# A helical minibinder on an EfeO-type cupredoxin-like domain

The binder covers a surface of strands and loops on an EfeO-type cupredoxin-like domain-containing protein from Pseudomonadota. A leucine, a phenylalanine and a proline form a nonpolar patch there, accompanied by several acidic side chains and a lysine.

Target sequence: MKNTVAYTLFCLMIGVTTLASANPSEITIKIQKGRFSPSQIEIPADTKVRLVIQNLDDTPEEFESHDLNREVLIKANGSASFYIGPLSTGLYKFEGEFSPETAQGVVIVK

Starting minibinder, 64 residues: SQDDEDRELMRQMLAIFLAAVAELESGLASAGRARELRGLIARLFRVMVKFYFESQARRAARAQ

The predicted pose of the binder on its target:
Amino acid sequence: MKNTVAYTLFCLMIGVTTLASANPSEITIKIQKGRFSPSQIEIPADTKVRLVIQNLDDTPEEFESHDLNREVLIKANGSASFYIGPLSTGLYKFEGEFSPETAQGVVIVK
Amino acid sequence: SQDDEDRELMRQMLAIFLAAVAELESGLASAGRARELRGLIARLFRVMVKFYFESQARRAARAQ
Repeated sequence: MKNTVAYTLFCLMIGVTTLASANPSEITIKIQKGRFSPSQIEIPADTKVRLVIQNLDDTPEEFESHDLNREVLIKANGSASFYIGPLSTGLYKFEGEFSPETAQGVVIVK
Repeated sequence: SQDDEDRELMRQMLAIFLAAVAELESGLASAGRARELRGLIARLFRVMVKFYFESQARRAARAQ
């Protein structure tokens, strides 16, 4: 007894389901009370990653990193995005230019 | 528009710059606070000047 029609329909339903691809190339960092959250992020080496900075404070900020060669202004209650990488393994520090005593962080590249 | 975004960002930076100058000139800040204010003022001035000229260059490029 063969039921090839039932198997055919079942295989088509399985074959149409696309595996949701994670988007590991995008990471969100929030600024609140002059602090980055998270303040440490990990990314794989040799990979282009999009950082999204969401500023929850009522004052503007600048994402500042000599290690990443990035200076990006973010409006009060606004957001900005930019790419980093591909990078070799290492530690890449960043800070908030207008809150340097509290807004500090690092990108850990593995 | 990009021009509207640039003007708003400059306005926000100018507001905290002027507030910091006013606090410093009040003479009421502690020595530690005064040092923080001078640092903030210097950083804001540098960033605002750089941003102003970058914004003007973008406008000039669009006018071509």

Binder helix 1 runs across the target's Thr59, Pro60, Leu73, Lys75 and Ala76. Helix 2 also touches Leu73, and covers Phe98, Pro100 and the acidic Glu62, Glu71 and Glu97. The structures and binding effects here are model predictions, and experiments might show otherwise. Each step is compared with the parent, the best design up to that point.

## Around target Lys75 and Leu73

The first step, Glu5Ile, is expected to reduce affinity. Binder Glu5 forms a salt bridge from helix 1 to target Lys75, whereas isoleucine only grazes that lysine, and binder Met13 also loses contact with target Pro60. The missing charge pair is the likely cost, and Glu5 stays.

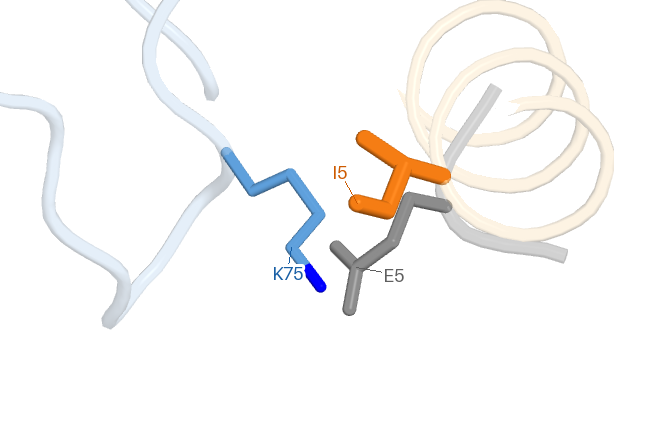
Glu5Ile beside target Lys75, with the old side chain gray, the new one orange and the target residue blue. These views use one predicted model apiece and draw its polar contacts as dashes; the text counts only contacts that most of the models share.

With Phe51His, computed binding goes up. Both rings rest against target Leu73 from helix 2, so the contacts do not explain the gain, though a smaller, more polar ring may suit the margin of the patch. His51 is carried forward.

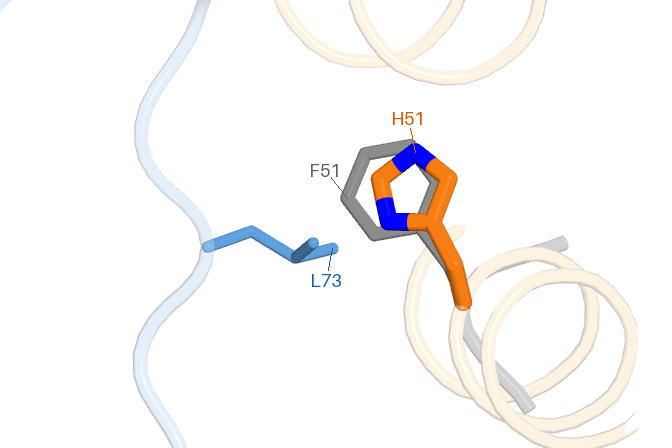
Phe51His next to target Leu73.

## The target's Glu97 loop

Arg43Ala sends computed binding sharply down. The arginine lies along target Glu97 and Pro100, while alanine reaches only Phe98, and binder Val47 comes away from target Glu62. A long side chain seems to help seat helix 2 on this loop, so the parent keeps Arg43.

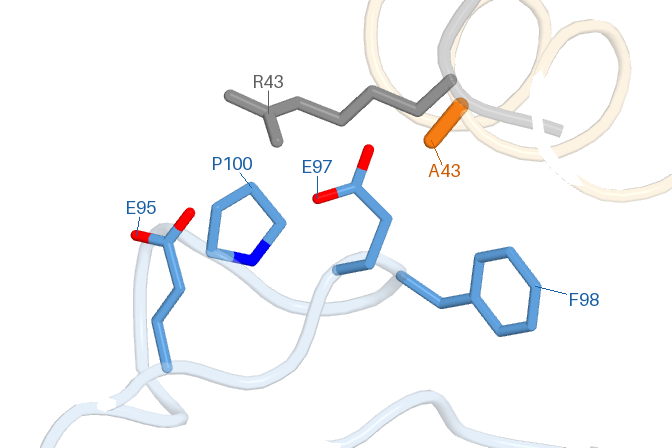
Arg43Ala with target Glu95, Glu97, Phe98 and Pro100.

One turn along, Arg46Lys leaves predicted affinity about the same. Lysine preserves the salt bridge to target Glu97, suggesting that either positive group serves. The parent retains Arg46.

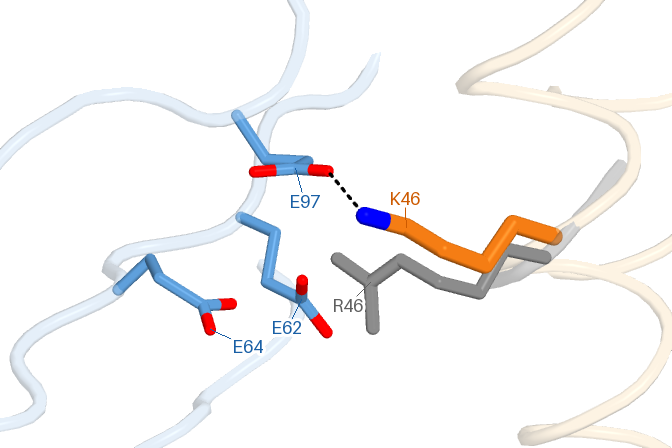
Arg46Lys with target Glu62, Glu64 and Glu97.

## Helix 1 and its neighbours on helix 2

Glu25Arg makes no appreciable difference to computed binding. Neither side chain has a lasting target contact from this part of helix 1, which probably explains why charge reversal is tolerated. The substitution is not kept.

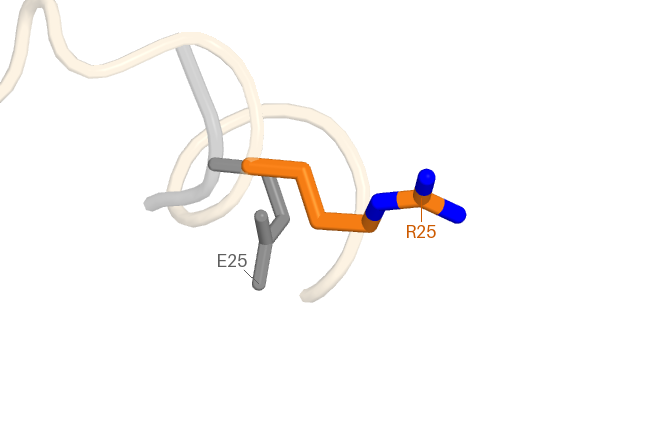
Glu25Arg, with no target residue near enough to draw.

Together, Glu5Ser, Leu9Asp and Leu44Met are expected to reduce affinity greatly. In the parent, Glu5 pairs with target Lys75, Leu9 lies against Leu73 and Lys75, and Leu44 meets Phe98. The variant cannot be placed reliably on the target and is dropped. A carboxylate facing nonpolar Leu73 is a plausible problem, but the three effects cannot be separated.

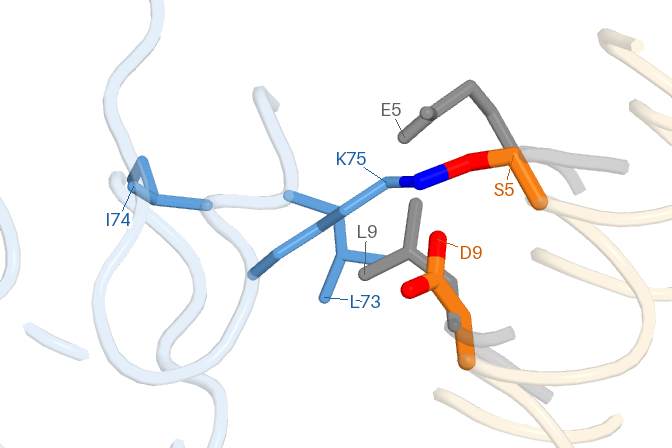
Leu9Asp and Glu5Ser with target Leu73, Ile74 and Lys75.

For Glu8Ser, Gln12Phe and Val47Leu, computed binding falls steeply. Binder Glu8 only brushes target Lys75, but Gln12 touches Pro60, Lys75 and Ala76 and hydrogen-bonds to the Ala76 backbone. Binder Val47 fits against target Glu62, Leu73 and Phe98. Phenylalanine cannot supply that hydrogen bond, and leucine may crowd the valine's site, although the variant's placement is too uncertain to check either idea. The parent stands.

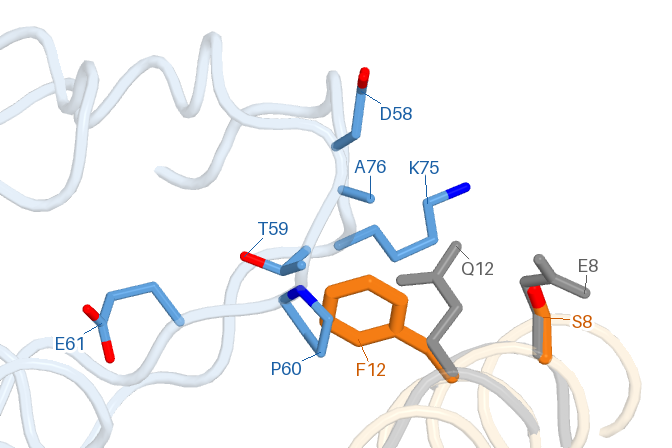
Gln12Phe and Glu8Ser, with the variant laid onto the earlier design's pose, near target Pro60, Lys75 and Ala76.

## Target Phe98 and the acidic strands

Leu40Asn brings a large drop in computed binding. Leucine covers target Phe98, whereas asparagine finds no stable partner, and binder Val47 again loses target Glu62. A short polar amide is presumably a poor match for the aromatic ring, and Leu40 stays.

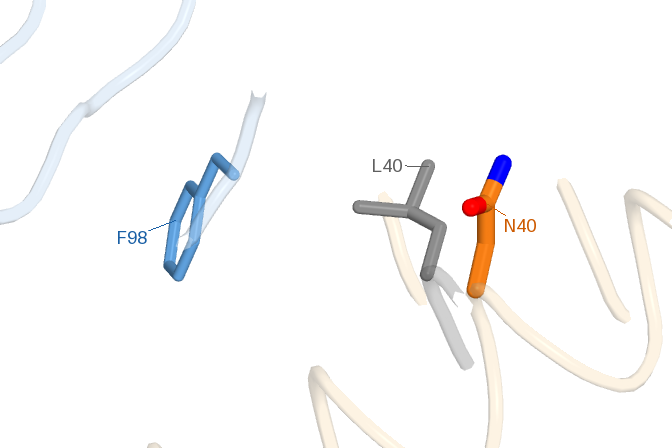
Leu40Asn beside target Phe98.

Lys50Phe is expected to reduce affinity substantially. The parent's lysine bridges target Glu62 and Glu71, while phenylalanine makes no persistent target contact. These acidic strands appear to want a positive partner, so Lys50 remains.

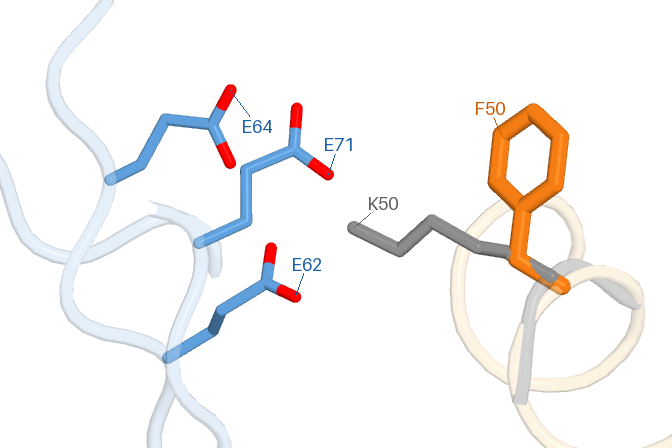
Lys50Phe with target Glu62, Glu64 and Glu71.

## Outside the contact surface

Computed binding goes down with Glu25Leu. Neither residue steadily touches the target, so the contacts offer no explanation. Since arginine is tolerated here, the position may simply prefer a charged or polar side chain. Glu25 is retained.

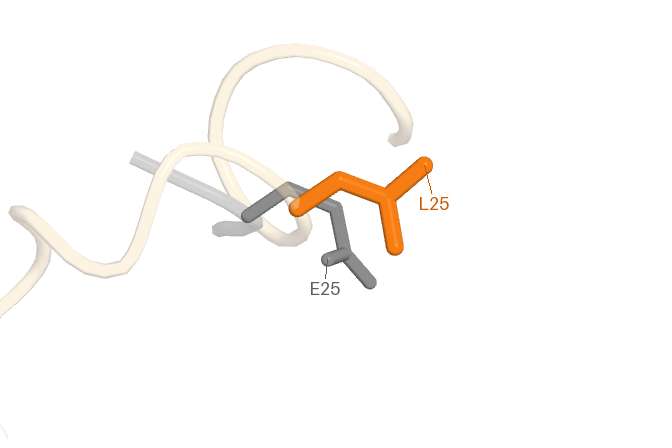
Glu25Leu, with no target residue close enough to show.

## Across the target's Pro60 and Phe98 loops

Combining Ile16Val, Glu36Asn and Arg43Met lowers computed binding markedly. Valine keeps the isoleucine's contacts with target Thr59 and Pro60, and position 36 barely reaches target Glu101 either way. Methionine holds on to target Glu97 but trades Pro100 for Phe98. Elsewhere, binder Glu8 settles against Lys75, while binder Arg46 loses its Glu97 salt bridge and Val47 loses Glu62. The echo of Arg43Ala makes position 43 a suspect, without isolating it. None of the three is kept.

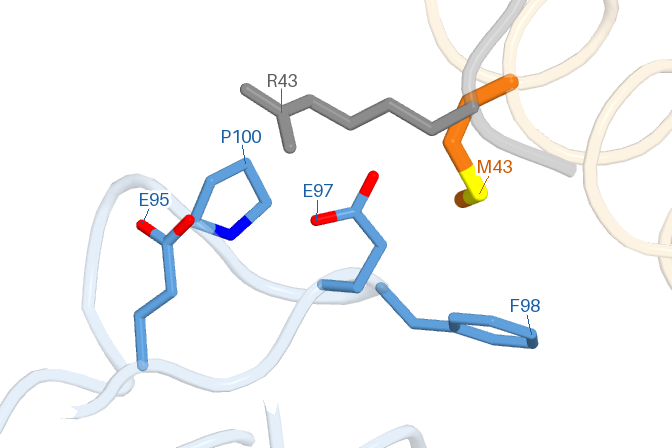
Arg43Met with target Glu95, Glu97, Phe98 and Pro100.

The step combining Glu5Gln, Met13Arg and Arg43Lys is expected to reduce affinity severely, and the binder adopts a different pose. Gln5 gives up the pairing with target Lys75, and Lys43 meets Phe98 instead of Glu97 and Pro100. Where binder Met13 lies on target Leu73 and Phe98, Arg13 forms salt bridges with Glu62 and Glu71. The new charge pairs apparently cannot make up for the disrupted arrangement, and the parent is unchanged.

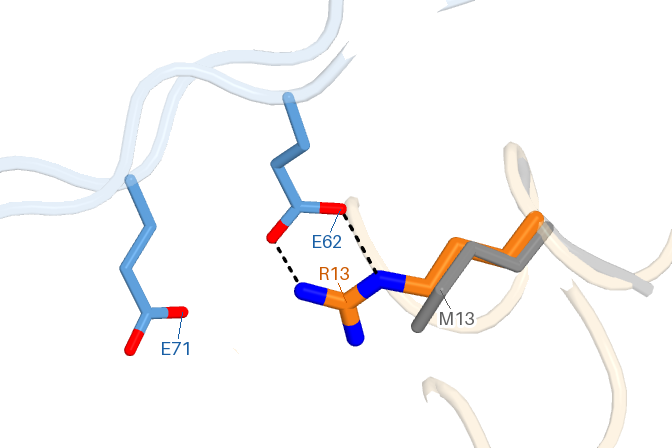
Met13Arg with target Glu62 and Glu71, the old binder laid onto the new pose.

With Ile16Tyr, Ala19Arg and Ser55Ala, computed binding goes up sharply. Tyrosine, like isoleucine, lies on target Thr59 and Pro60, and its flat ring may offer the proline a broader surface. Arg19 just reaches target Asp58 and Thr59, where alanine has no regular contact, and might add some attraction to the aspartate. Position 55 remains off the interface, while binder Glu8 gains contact with target Lys75. No single substitution can take the credit, and all three enter the parent.

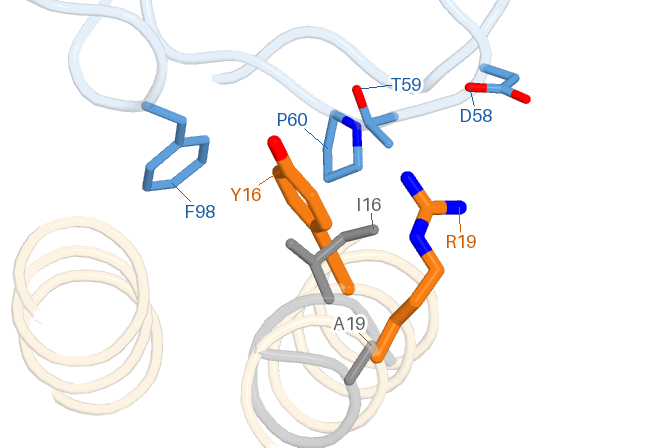
Ile16Tyr and Ala19Arg with target Asp58, Thr59, Pro60 and Phe98.

## Target Lys75 and the nonpolar patch

After Glu5Asp, computed binding is essentially level. The shorter acid still pairs with target Lys75. Taken with Glu5Ile, this suggests that charge matters more than reach here. The parent keeps glutamate.

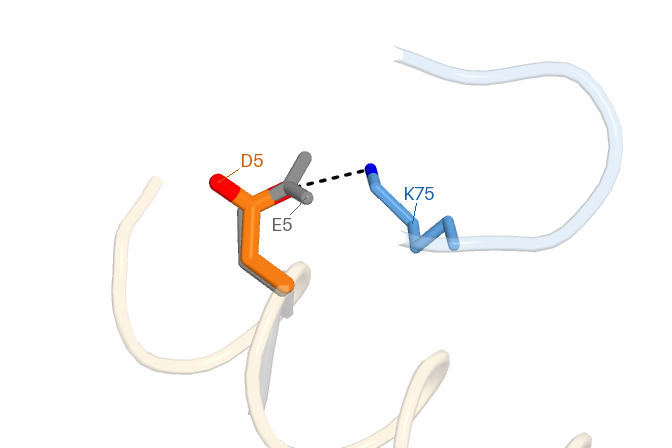
Glu5Asp beside target Lys75.

Leu40Phe is expected to reduce affinity by a wide margin. Both side chains touch target Phe98, so the contacts alone do not account for it. Alongside Leu40Asn, the result suggests a need for both nonpolar character and a leucine-like shape. Leu40 stays.

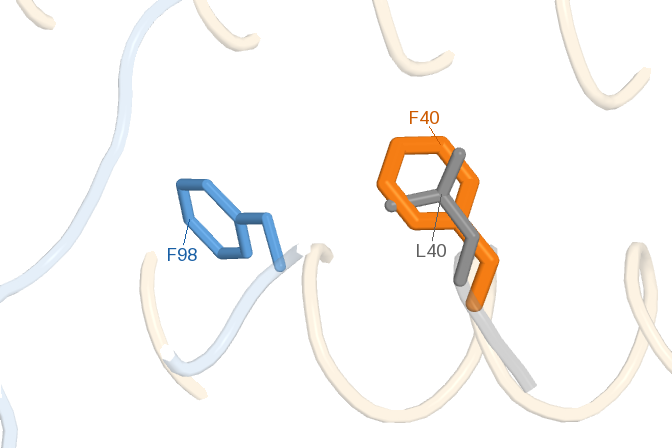
Leu40Phe against target Phe98.

Met13Tyr, Arg46Asn and Val47Ile together drive computed binding far down. Tyr13 keeps target Pro60 and Phe98 but loses Leu73, and Asn46 forfeits the Glu97 salt bridge. Ile47 retains Phe98 while leaving Glu62 and Leu73. Binder Arg43 gains contact with Phe98, but binder Glu8, Lys50 and His51 lose target Lys75, Glu62 and Leu73, respectively. Extra bulk may lift the helices off the strands, though the lost charge could matter as much. The variant is set aside.

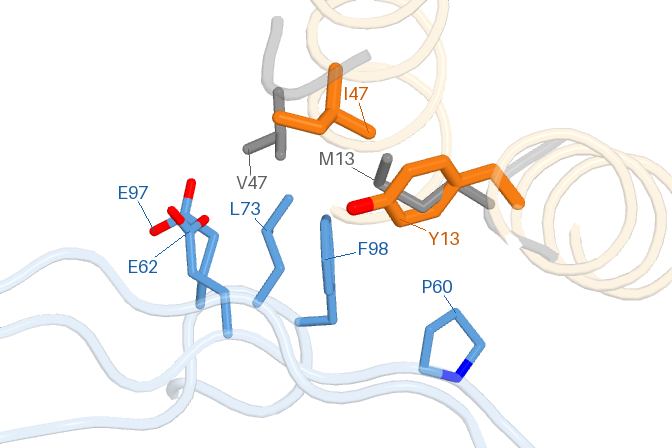
Met13Tyr and Val47Ile with target Pro60, Glu62, Leu73, Glu97 and Phe98.

## The whole interface

The best design carries Ile16Tyr, Ala19Arg, Phe51His and Ser55Ala. Its computed binding is far above that of the starting design, and its interface is confidently predicted.

Final sequence: SQDDEDRELMRQMLAYFLRAVAELESGLASAGRARELRGLIARLFRVMVKHYFEAQARRAARAQ

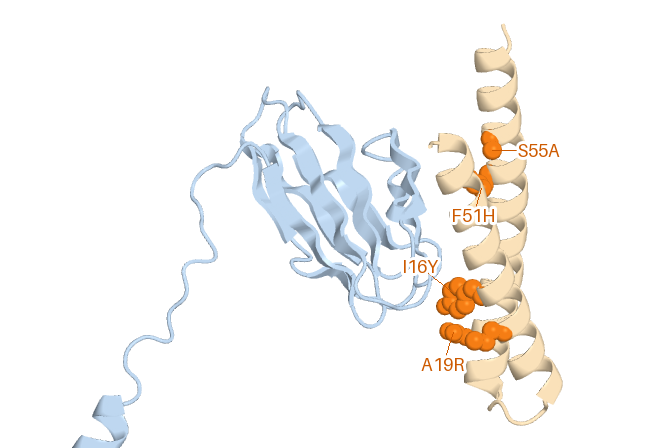
The final complex, with the target pale blue, the binder pale orange and side chains that differ from the start as orange spheres.

The predictions favor moderately sized nonpolar side chains over the target's Leu73 and Phe98, supplied by binder Leu9, Met13, Leu40, Leu44 and Val47. The evidence is clearest for Leu40, since the others change only in combinations. Beside this core, histidine is preferred to phenylalanine at position 51. At the target's Pro60 loop, the favored design has Tyr16 and Arg19, introduced together with Ala55, and keeps Gln12 with its hydrogen bond to the target's Ala76 backbone.

Around the patch, the predictions favor complementary charges on the binder: either acid at position 5 for Lys75, arginine or lysine at 46 for Glu97, lysine at 50 for Glu62 and Glu71, and arginine at 43 along Glu97 and Pro100. They argue against swapping these charges for neutral side chains, placing asparagine or phenylalanine at position 40, or putting leucine at 25. More tentatively, they also disfavor adding charge or bulk within the nonpolar core.